The starting design is an antibody Fv set against a phosphatidylglycerophosphatase and protein-tyrosine phosphatase 1-like protein from Haliotis, possibly just one domain of it. All structures and effects here come from comparing computer predictions, and none is measured.

Target: MSMFAKIAFYPTVGYTLFMAQVSSRKYYNRINDTVVLGALPIKWILKELTAKESVTALVSVNENFELESLVPSKEDLRQRGIDQLQLPTVDYVGTPSQDNIRRAVDFITKYREKKETVYVHCKAGRTRSSTVVACYLMETYNYTPEQAVDFIKARRPHVWIREKQWNSIRTFYREIHKDPVSG

Starting design: VH: EVQLVESGGGLVQPGGSLRLSCAASGFTISDSIIHWVRQAPGKGLEWVAYIRPGAGLTSYADSVKGRFTISADTSKNTAYLQMNSLRAEDTAVYYCARMVFEESPDGLGSFVSYIAYWGQGTLVTVSS VL: DIQMTQSPSSLSASVGDRVTITCRASQSISNDLAWYQQKPGKAPKLLIYSASTLQSGVPSRFSGSRSGTDFTLTISSLQPEDFATYYCQQDYALPYTFGQGTKVEIK

In silico complex, binder last:
Amino acid sequence: MSMFAKIAFYPTVGYTLFMAQVSSRKYYNRINDTVVLGALPIKWILKELTAKESVTALVSVNENFELESLVPSKEDLRQRGIDQLQLPTVDYVGTPSQDNIRRAVDFITKYREKKETVYVHCKAGRTRSSTVVACYLMETYNYTPEQAVDFIKARRPHVWIREKQWNSIRTFYREIHKDPVSG
Amino acid sequence: EVQLVESGGGLVQPGGSLRLSCAASGFTISDSIIHWVRQAPGKGLEWVAYIRPGAGLTSYADSVKGRFTISADTSKNTAYLQMNSLRAEDTAVYYCARMVFEESPDGLGSFVSYIAYWGQGTLVTVSS
Amino acid sequence: DIQMTQSPSSLSASVGDRVTITCRASQSISNDLAWYQQKPGKAPKLLIYSASTLQSGVPSRFSGSRSGTDFTLTISSLQPEDFATYYCQQDYALPYTFGQGTKVEIK
Repeated sequence: MSMFAKIAFYPTVGYTLFMAQVSSRKYYNRINDTVVLGALPIKWILKELTAKESVTALVSVNENFELESLVPSKEDLRQRGIDQLQLPTVDYVGTPSQDNIRRAVDFITKYREKKETVYVHCKAGRTRSSTVVACYLMETYNYTPEQAVDFIKARRPHVWIREKQWNSIRTFYREIHKDPVSG
Repeated sequence: EVQLVESGGGLVQPGGSLRLSCAASGFTISDSIIHWVRQAPGKGLEWVAYIRPGAGLTSYADSVKGRFTISADTSKNTAYLQMNSLRAEDTAVYYCARMVFEESPDGLGSFVSYIAYWGQGTLVTVSS
Repeated sequence: DIQMTQSPSSLSASVGDRVTITCRASQSISNDLAWYQQKPGKAPKLLIYSASTLQSGVPSRFSGSRSGTDFTLTISSLQPEDFATYYCQQDYALPYTFGQGTKVEIK
């Protein structure tokens, strides 16, 4: 599995960049005042995100190897004042853990309170990162899972929410609506 | 050596305008956040505005919103505070200050930030 | 806006005394609180950031702690150079806000 993900990595990044040039698919899309959702923030994309979308923080829902060469290092980001929350998540078969979703939602909320913009991403910006954004929308705006996913799809139509992601989103929904006395 | 030097303060009548400058050395303002903080005579500190030039972000306290404009000229490594429609209650020493970013001491990878470097201040007096 | 309520507004103390200053936030601000010292005619000086982390070069007699929305600056043994005004400041949410200040005076 790890070897498959490594072999497919560069072609997938290349495909995502290519489709952004030749189709209606965008490399990234703004979801609301706080969140931009998209693919891997390679150096010139990050420069664009900073200049045009005012991004000051990243939530990286990636395997560690995906961040090693094409994304500016943690130290480079620190020197530019761009924060980063790394939430290691296996591509193709994984979803973020419930603990990592909680960390991501809290991180995004802190930047909402600063009126700044967070870029939430994975490799292609379709599955792992969209799961996080759905959960953020549910907690922040009191959306149902279906409302949150529909809101995202209206802004980034090519997101791909599979059964594992739906299960993770619905689990988070139940946790934030858990009534301590009703069990 | 990190330094911030404010200038442009002085006496102005109500309704008037002033532009304060904050000349930075020892760091690049395009990679930083610059704040203006003011202190009325005998009073406490009040945050006024900030600019994050690299992200094109500004924010203002409600007391100055619509009257003050913060900006930066990265080629001169200088931040500015344009103060219009000045009122007597704007009388204060104005400090510019630099926020720094450090890896969190908890080791979990996120930043902490804090204002570490302050200029000497420049006095603005708004009086008839 | 987040209100930062600082107490006491002033205190008198002798050299060697333990001094405690409290700052309460009107909502949760995580650990996003800093403490500043200011002497007359001077710019503020950072003492503590992230509620409890001591700035480089600040003497170890200064410490900060948090309990919920209550934050405390403690000077374990007051020195002559510590007579000043102290401010807390939250940088959790815009607009950033300061406490009203606590003047520490010689008894």

Numbering is sequential along each chain. Binder residues are marked HC (heavy chain) or LC (light chain), and unmarked residues are the target's. CDR-H2 lies over Ser54, Thr56 and Glu116, CDR-H3 reaches from helical Lys74 and Arg78 to strand residue Asp83, and CDR-L3 meets Glu113 through Lys115. Each variant is built on and compared with the reference, the best design so far.

What happens with HC Asp31 to Asn, LC Tyr92 to Asp and LC Leu94 to Glu together? The result is a large predicted loss, with no reliable placement of the antibody. In CDR-H1, HC Asp31 only grazed Gln79 through Gly81, while both LC residues lay against the Glu113 to Lys115 stretch. Acids beside Glu113 may be repelled, but no swap is tested alone.

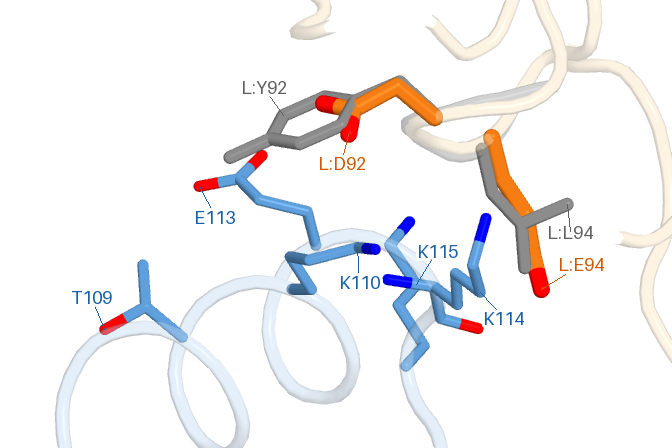
LC Tyr92 to Asp and LC Leu94 to Glu, overlaid on the earlier pose near Glu113, Lys114 and Lys115, with old side chains gray, new ones orange and target residues blue. Dashes in these pictures mark polar contacts in a single prediction; the text goes by what most predictions agree on, which may be fewer bonds.

How does HC Glu102 to Leu, in CDR-H3, fare? It brings a predicted gain and becomes the reference. Neither side chain holds a steady target contact, and LC Tyr92 loses its backbone hydrogen bond to Lys114, so the contacts do not explain the improvement.

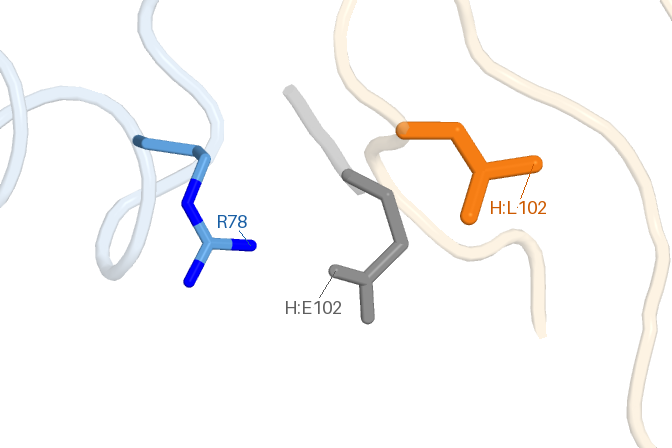
HC Glu102 to Leu, shown with Arg78.

What does HC Arg52 to Lys do in CDR-H2? It causes a large predicted loss. Arginine rested on Thr56 and hydrogen-bonded to the Gly81 backbone, whereas lysine makes a salt bridge with Glu116 instead. HC Phe111 also slips off Gly81 and Ile82. Arginine's broad, flat guanidinium group probably matters beyond its charge.

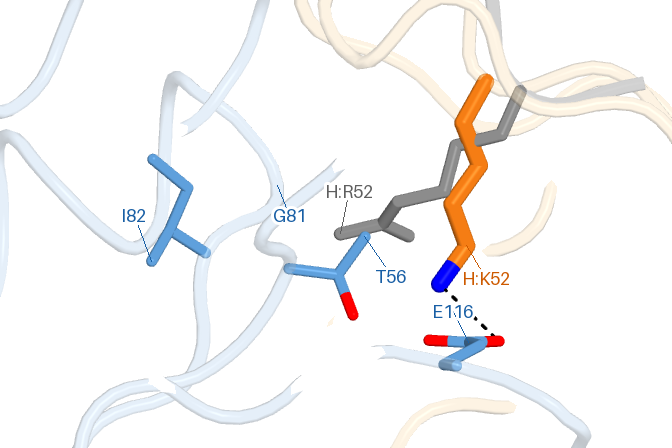
HC Arg52 to Lys, with Thr56, Gly81, Ile82 and Glu116.

What about HC Ala55 to Leu, in the same loop? The prediction is essentially unchanged, and the reference stays. Alanine touched Ser54 and bonded to it through the backbone, while the longer leucine leans on Thr50. One contact seems to have been traded for another.

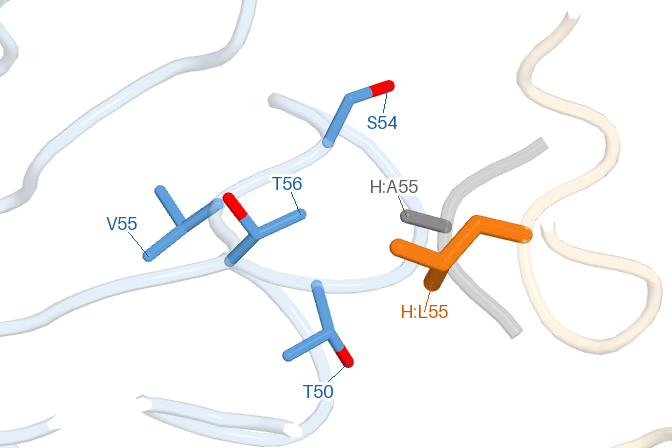
HC Ala55 to Leu, among Thr50, Ser54, Val55 and Thr56.

How does CDR-H3 respond to HC Phe101 to Glu? A large predicted loss follows. Phenylalanine covered Gly81 and made a backbone hydrogen bond to Arg78, but glutamate merely brushes Gly81 and forms no salt bridge with that arginine. Glycine leaves the target's backbone exposed, which likely suits a flat ring better than a carboxylate.

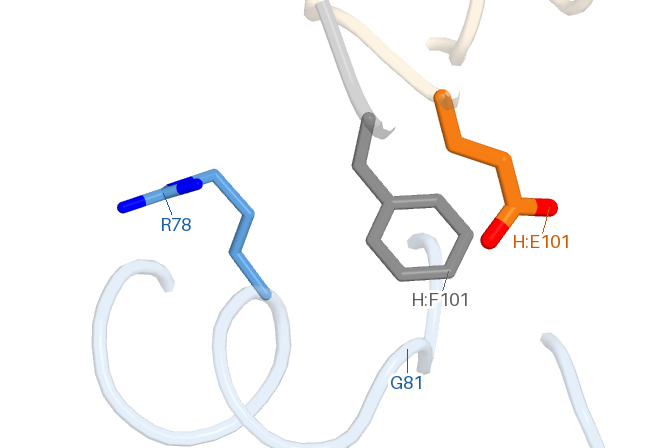
HC Phe101 to Glu, beside Arg78 and Gly81.

What comes of combining HC Tyr50 to Asp, HC Ala55 to Gln and HC Leu108 to Glu? They give a predicted loss. HC Gln55 adds contacts with Thr50, Val55 and Thr56, and HC Glu108 forms a salt bridge with Arg103 but gives up leucine's contact with Leu85. HC Tyr50's hydrogen bond to Glu116 disappears. A short acid seems a poor partner for that glutamate, though the cost cannot be assigned to one swap.

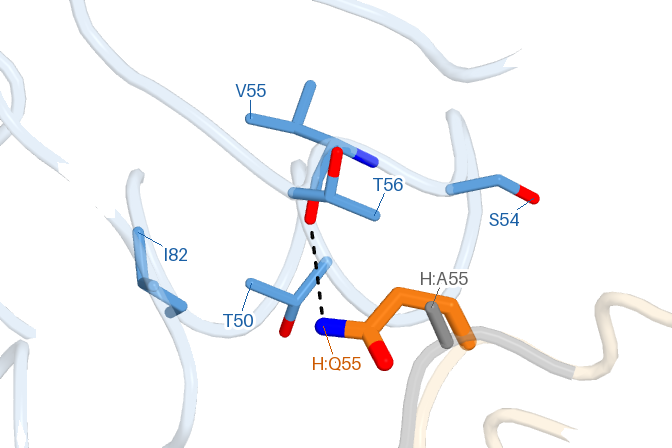
HC Ala55 to Gln, with Thr50, Ser54, Val55, Thr56 and Ile82.

What follows from HC Arg52 to Pro, HC Gly109 to Asp and LC Tyr96 to Leu? The predicted loss is large, and the binding pose becomes uncertain. Proline cannot donate arginine's hydrogen bond to Gly81, aspartate adds bulk where glycine skimmed Lys74 and Gln84, and leucine replaces a ring that lay against Lys114. Any of these could contribute.

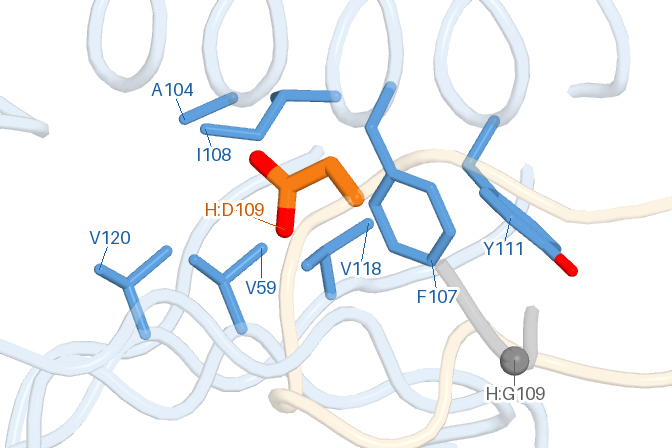
HC Gly109 to Asp, overlaid on the earlier pose, with target residues including Ala104, Phe107, Ile108 and Tyr111.

Where does HC Ser110 to Phe, in CDR-H3, lead? It leads to a predicted loss. Serine sat lightly by Asp83, Gln84 and Phe107. The new ring settles against Phe107, but neighboring HC Phe111 leaves Gly81 and Ile82, suggesting that the bulk displaces the loop.

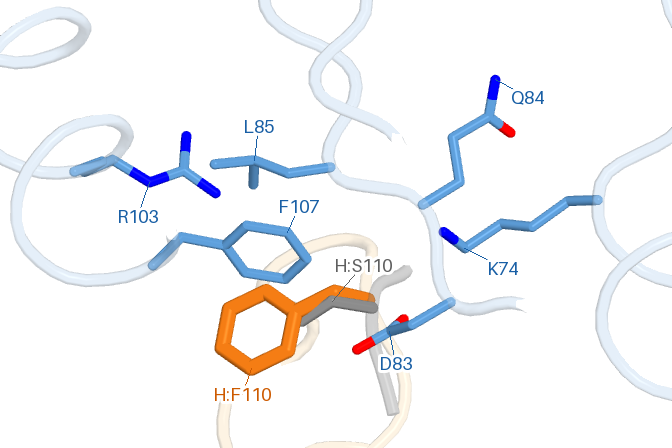
HC Ser110 to Phe, with Lys74, Asp83, Gln84 and Phe107.

What is the effect of HC Pro53 to Ala? There is no appreciable predicted change, so the reference is kept. Neither residue steadily touches the target, and CDR-H2 apparently manages without proline's rigidity here.

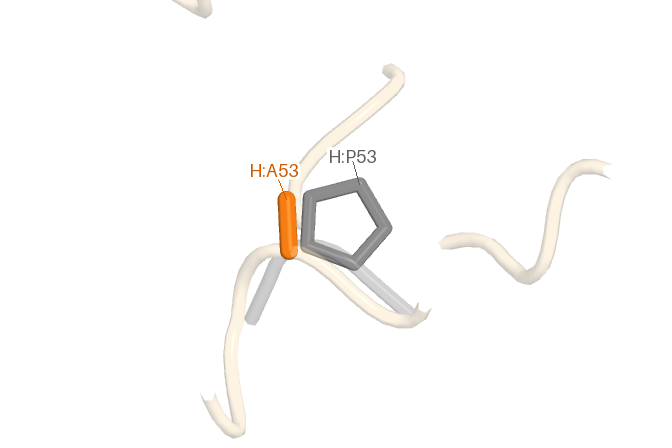
HC Pro53 to Ala, with no target residue near enough to draw.

And HC Glu103 to Pro, in CDR-H3? This variant earns a predicted gain and is carried forward. Neither residue makes a lasting contact itself, but HC Gly107 and HC Ser110 gain backbone hydrogen bonds to Arg103 and Asp83 respectively, and HC Leu108 meets Phe107. Proline restricts the backbone and may steady a useful loop shape.

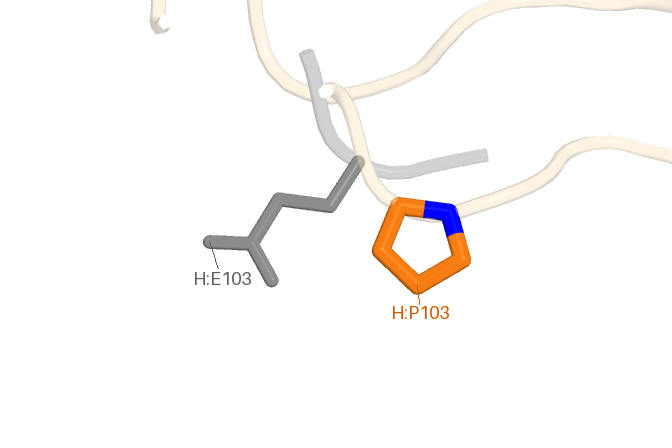
HC Glu103 to Pro, with no target residue within drawing range.

How do HC Met99 to Glu, HC Leu102 to Glu and HC Gly107 to Pro perform together? A predicted gain makes this variant the reference. HC Glu99 forms a salt bridge with Lys114, where methionine had no steady partner. The restored HC Glu102 just reaches Arg78, and HC Pro107 grazes Lys74, losing glycine's bond to Arg103. HC Phe101 spreads onto Ile82 and Asp83, while HC Leu108 leaves Leu85, Arg103 and Phe107. The new charge pair is a plausible cause, but the credit belongs to the set.

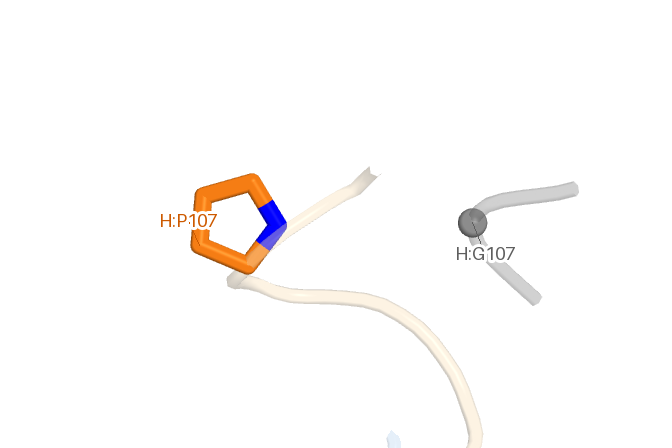
HC Gly107 to Pro, with the old binder overlaid on the new pose and no target residue close enough to draw.

What does HC Gly109 to Pro bring? It brings a large predicted loss. The backbone hydrogen bond to Lys74 survives, and proline adds contact with that lysine. However, HC Leu108 loses its backbone pairing with Gln86, and HC Phe101 leaves Ile82. The loop probably needs glycine's small size or backbone freedom.

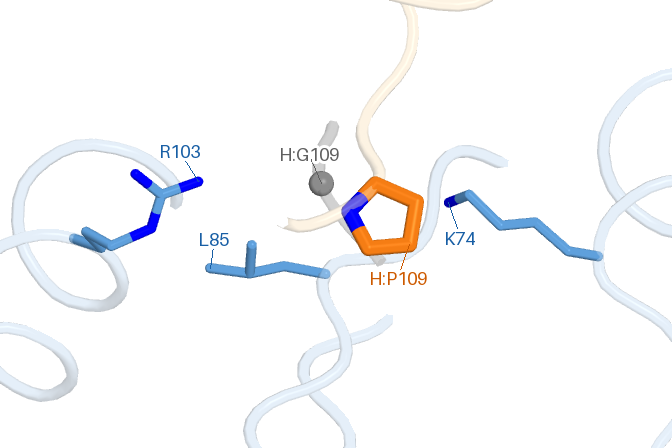
HC Gly109 to Pro, with Lys74, Leu85 and Arg103.

How does HC Phe111 to Tyr compare? It registers a predicted loss. The ring still lies against Lys74 and Arg78, and the backbone keeps its bond to Asp83 and adds one to Lys110, but the close fit against Asp83 goes. The added hydroxyl may shift the ring without finding a partner.

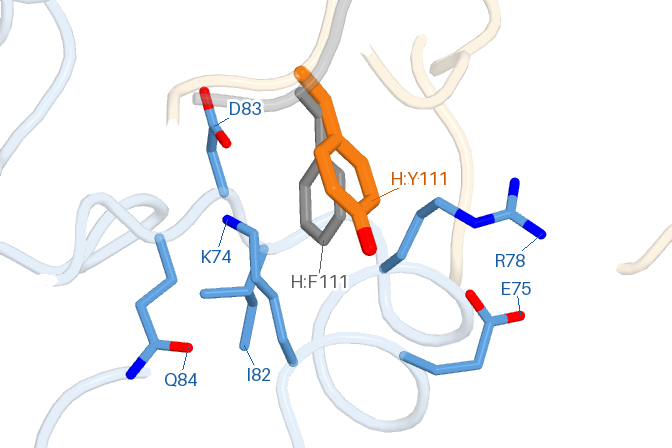
HC Phe111 to Tyr, among Lys74, Glu75, Arg78, Ile82 and Asp83.

What results from HC Pro103 to Tyr, HC Gly109 to Asn and LC Asp91 to Gln? The variant shows a large predicted loss. Tyrosine extends proline's contact with Arg78 in this reference to Lys74 and Glu75, and the other swaps preserve backbone bonds to Lys74 and Lys114. Yet HC Asp106 loses its salt bridge with Arg103, and HC Phe101 leaves Ile82 and Asp83. Replacing both proline and glycine may reshape CDR-H3, though the effects are not separated.

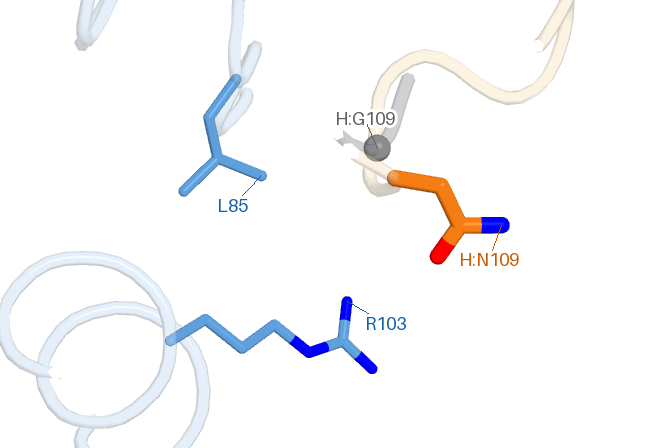
HC Gly109 to Asn, with Leu85 and Arg103.

The best design overall carries HC Met99 to Glu, HC Glu103 to Pro and HC Gly107 to Pro, with HC Glu102 back as it began. It shows a large predicted gain over the start and a confidently modelled interface.

Final design: VH: EVQLVESGGGLVQPGGSLRLSCAASGFTISDSIIHWVRQAPGKGLEWVAYIRPGAGLTSYADSVKGRFTISADTSKNTAYLQMNSLRAEDTAVYYCAREVFEPSPDPLGSFVSYIAYWGQGTLVTVSS VL: DIQMTQSPSSLSASVGDRVTITCRASQSISNDLAWYQQKPGKAPKLLIYSASTLQSGVPSRFSGSRSGTDFTLTISSLQPEDFATYYCQQDYALPYTFGQGTKVEIK

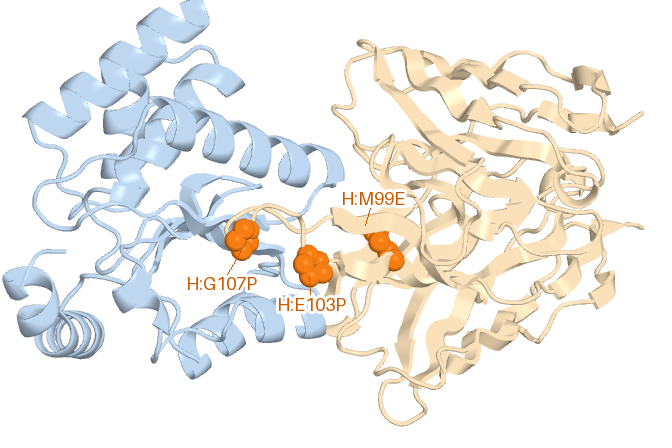
The whole final complex, with the target pale blue, the binder pale orange and side chains that differ from the start as orange spheres.

The predictions favor phenylalanines at HC 101 and HC 111 to cover the surface from Lys74 to Asp83, and arginine at HC 52 to span Thr56, Gly81 and Glu116. They favor proline at HC 103, glycine at HC 109 and a small polar side chain at HC 110, where serine ends up bonding to Asp83 and Lys110. With less direct evidence, they support acids at HC 99 and HC 106 facing Lys114 and Arg103, tyrosine at HC 50 facing Glu116, and an intact CDR-L3 along Glu113 and Lys114. HC 53 and HC 55 tolerate some change. The predictions argue against lysine at HC 52, an acid at HC 101, proline at HC 109, bulk at HC 110 and a hydroxyl on the HC 111 ring, and they show that an added contact is no benefit when the surrounding fit suffers.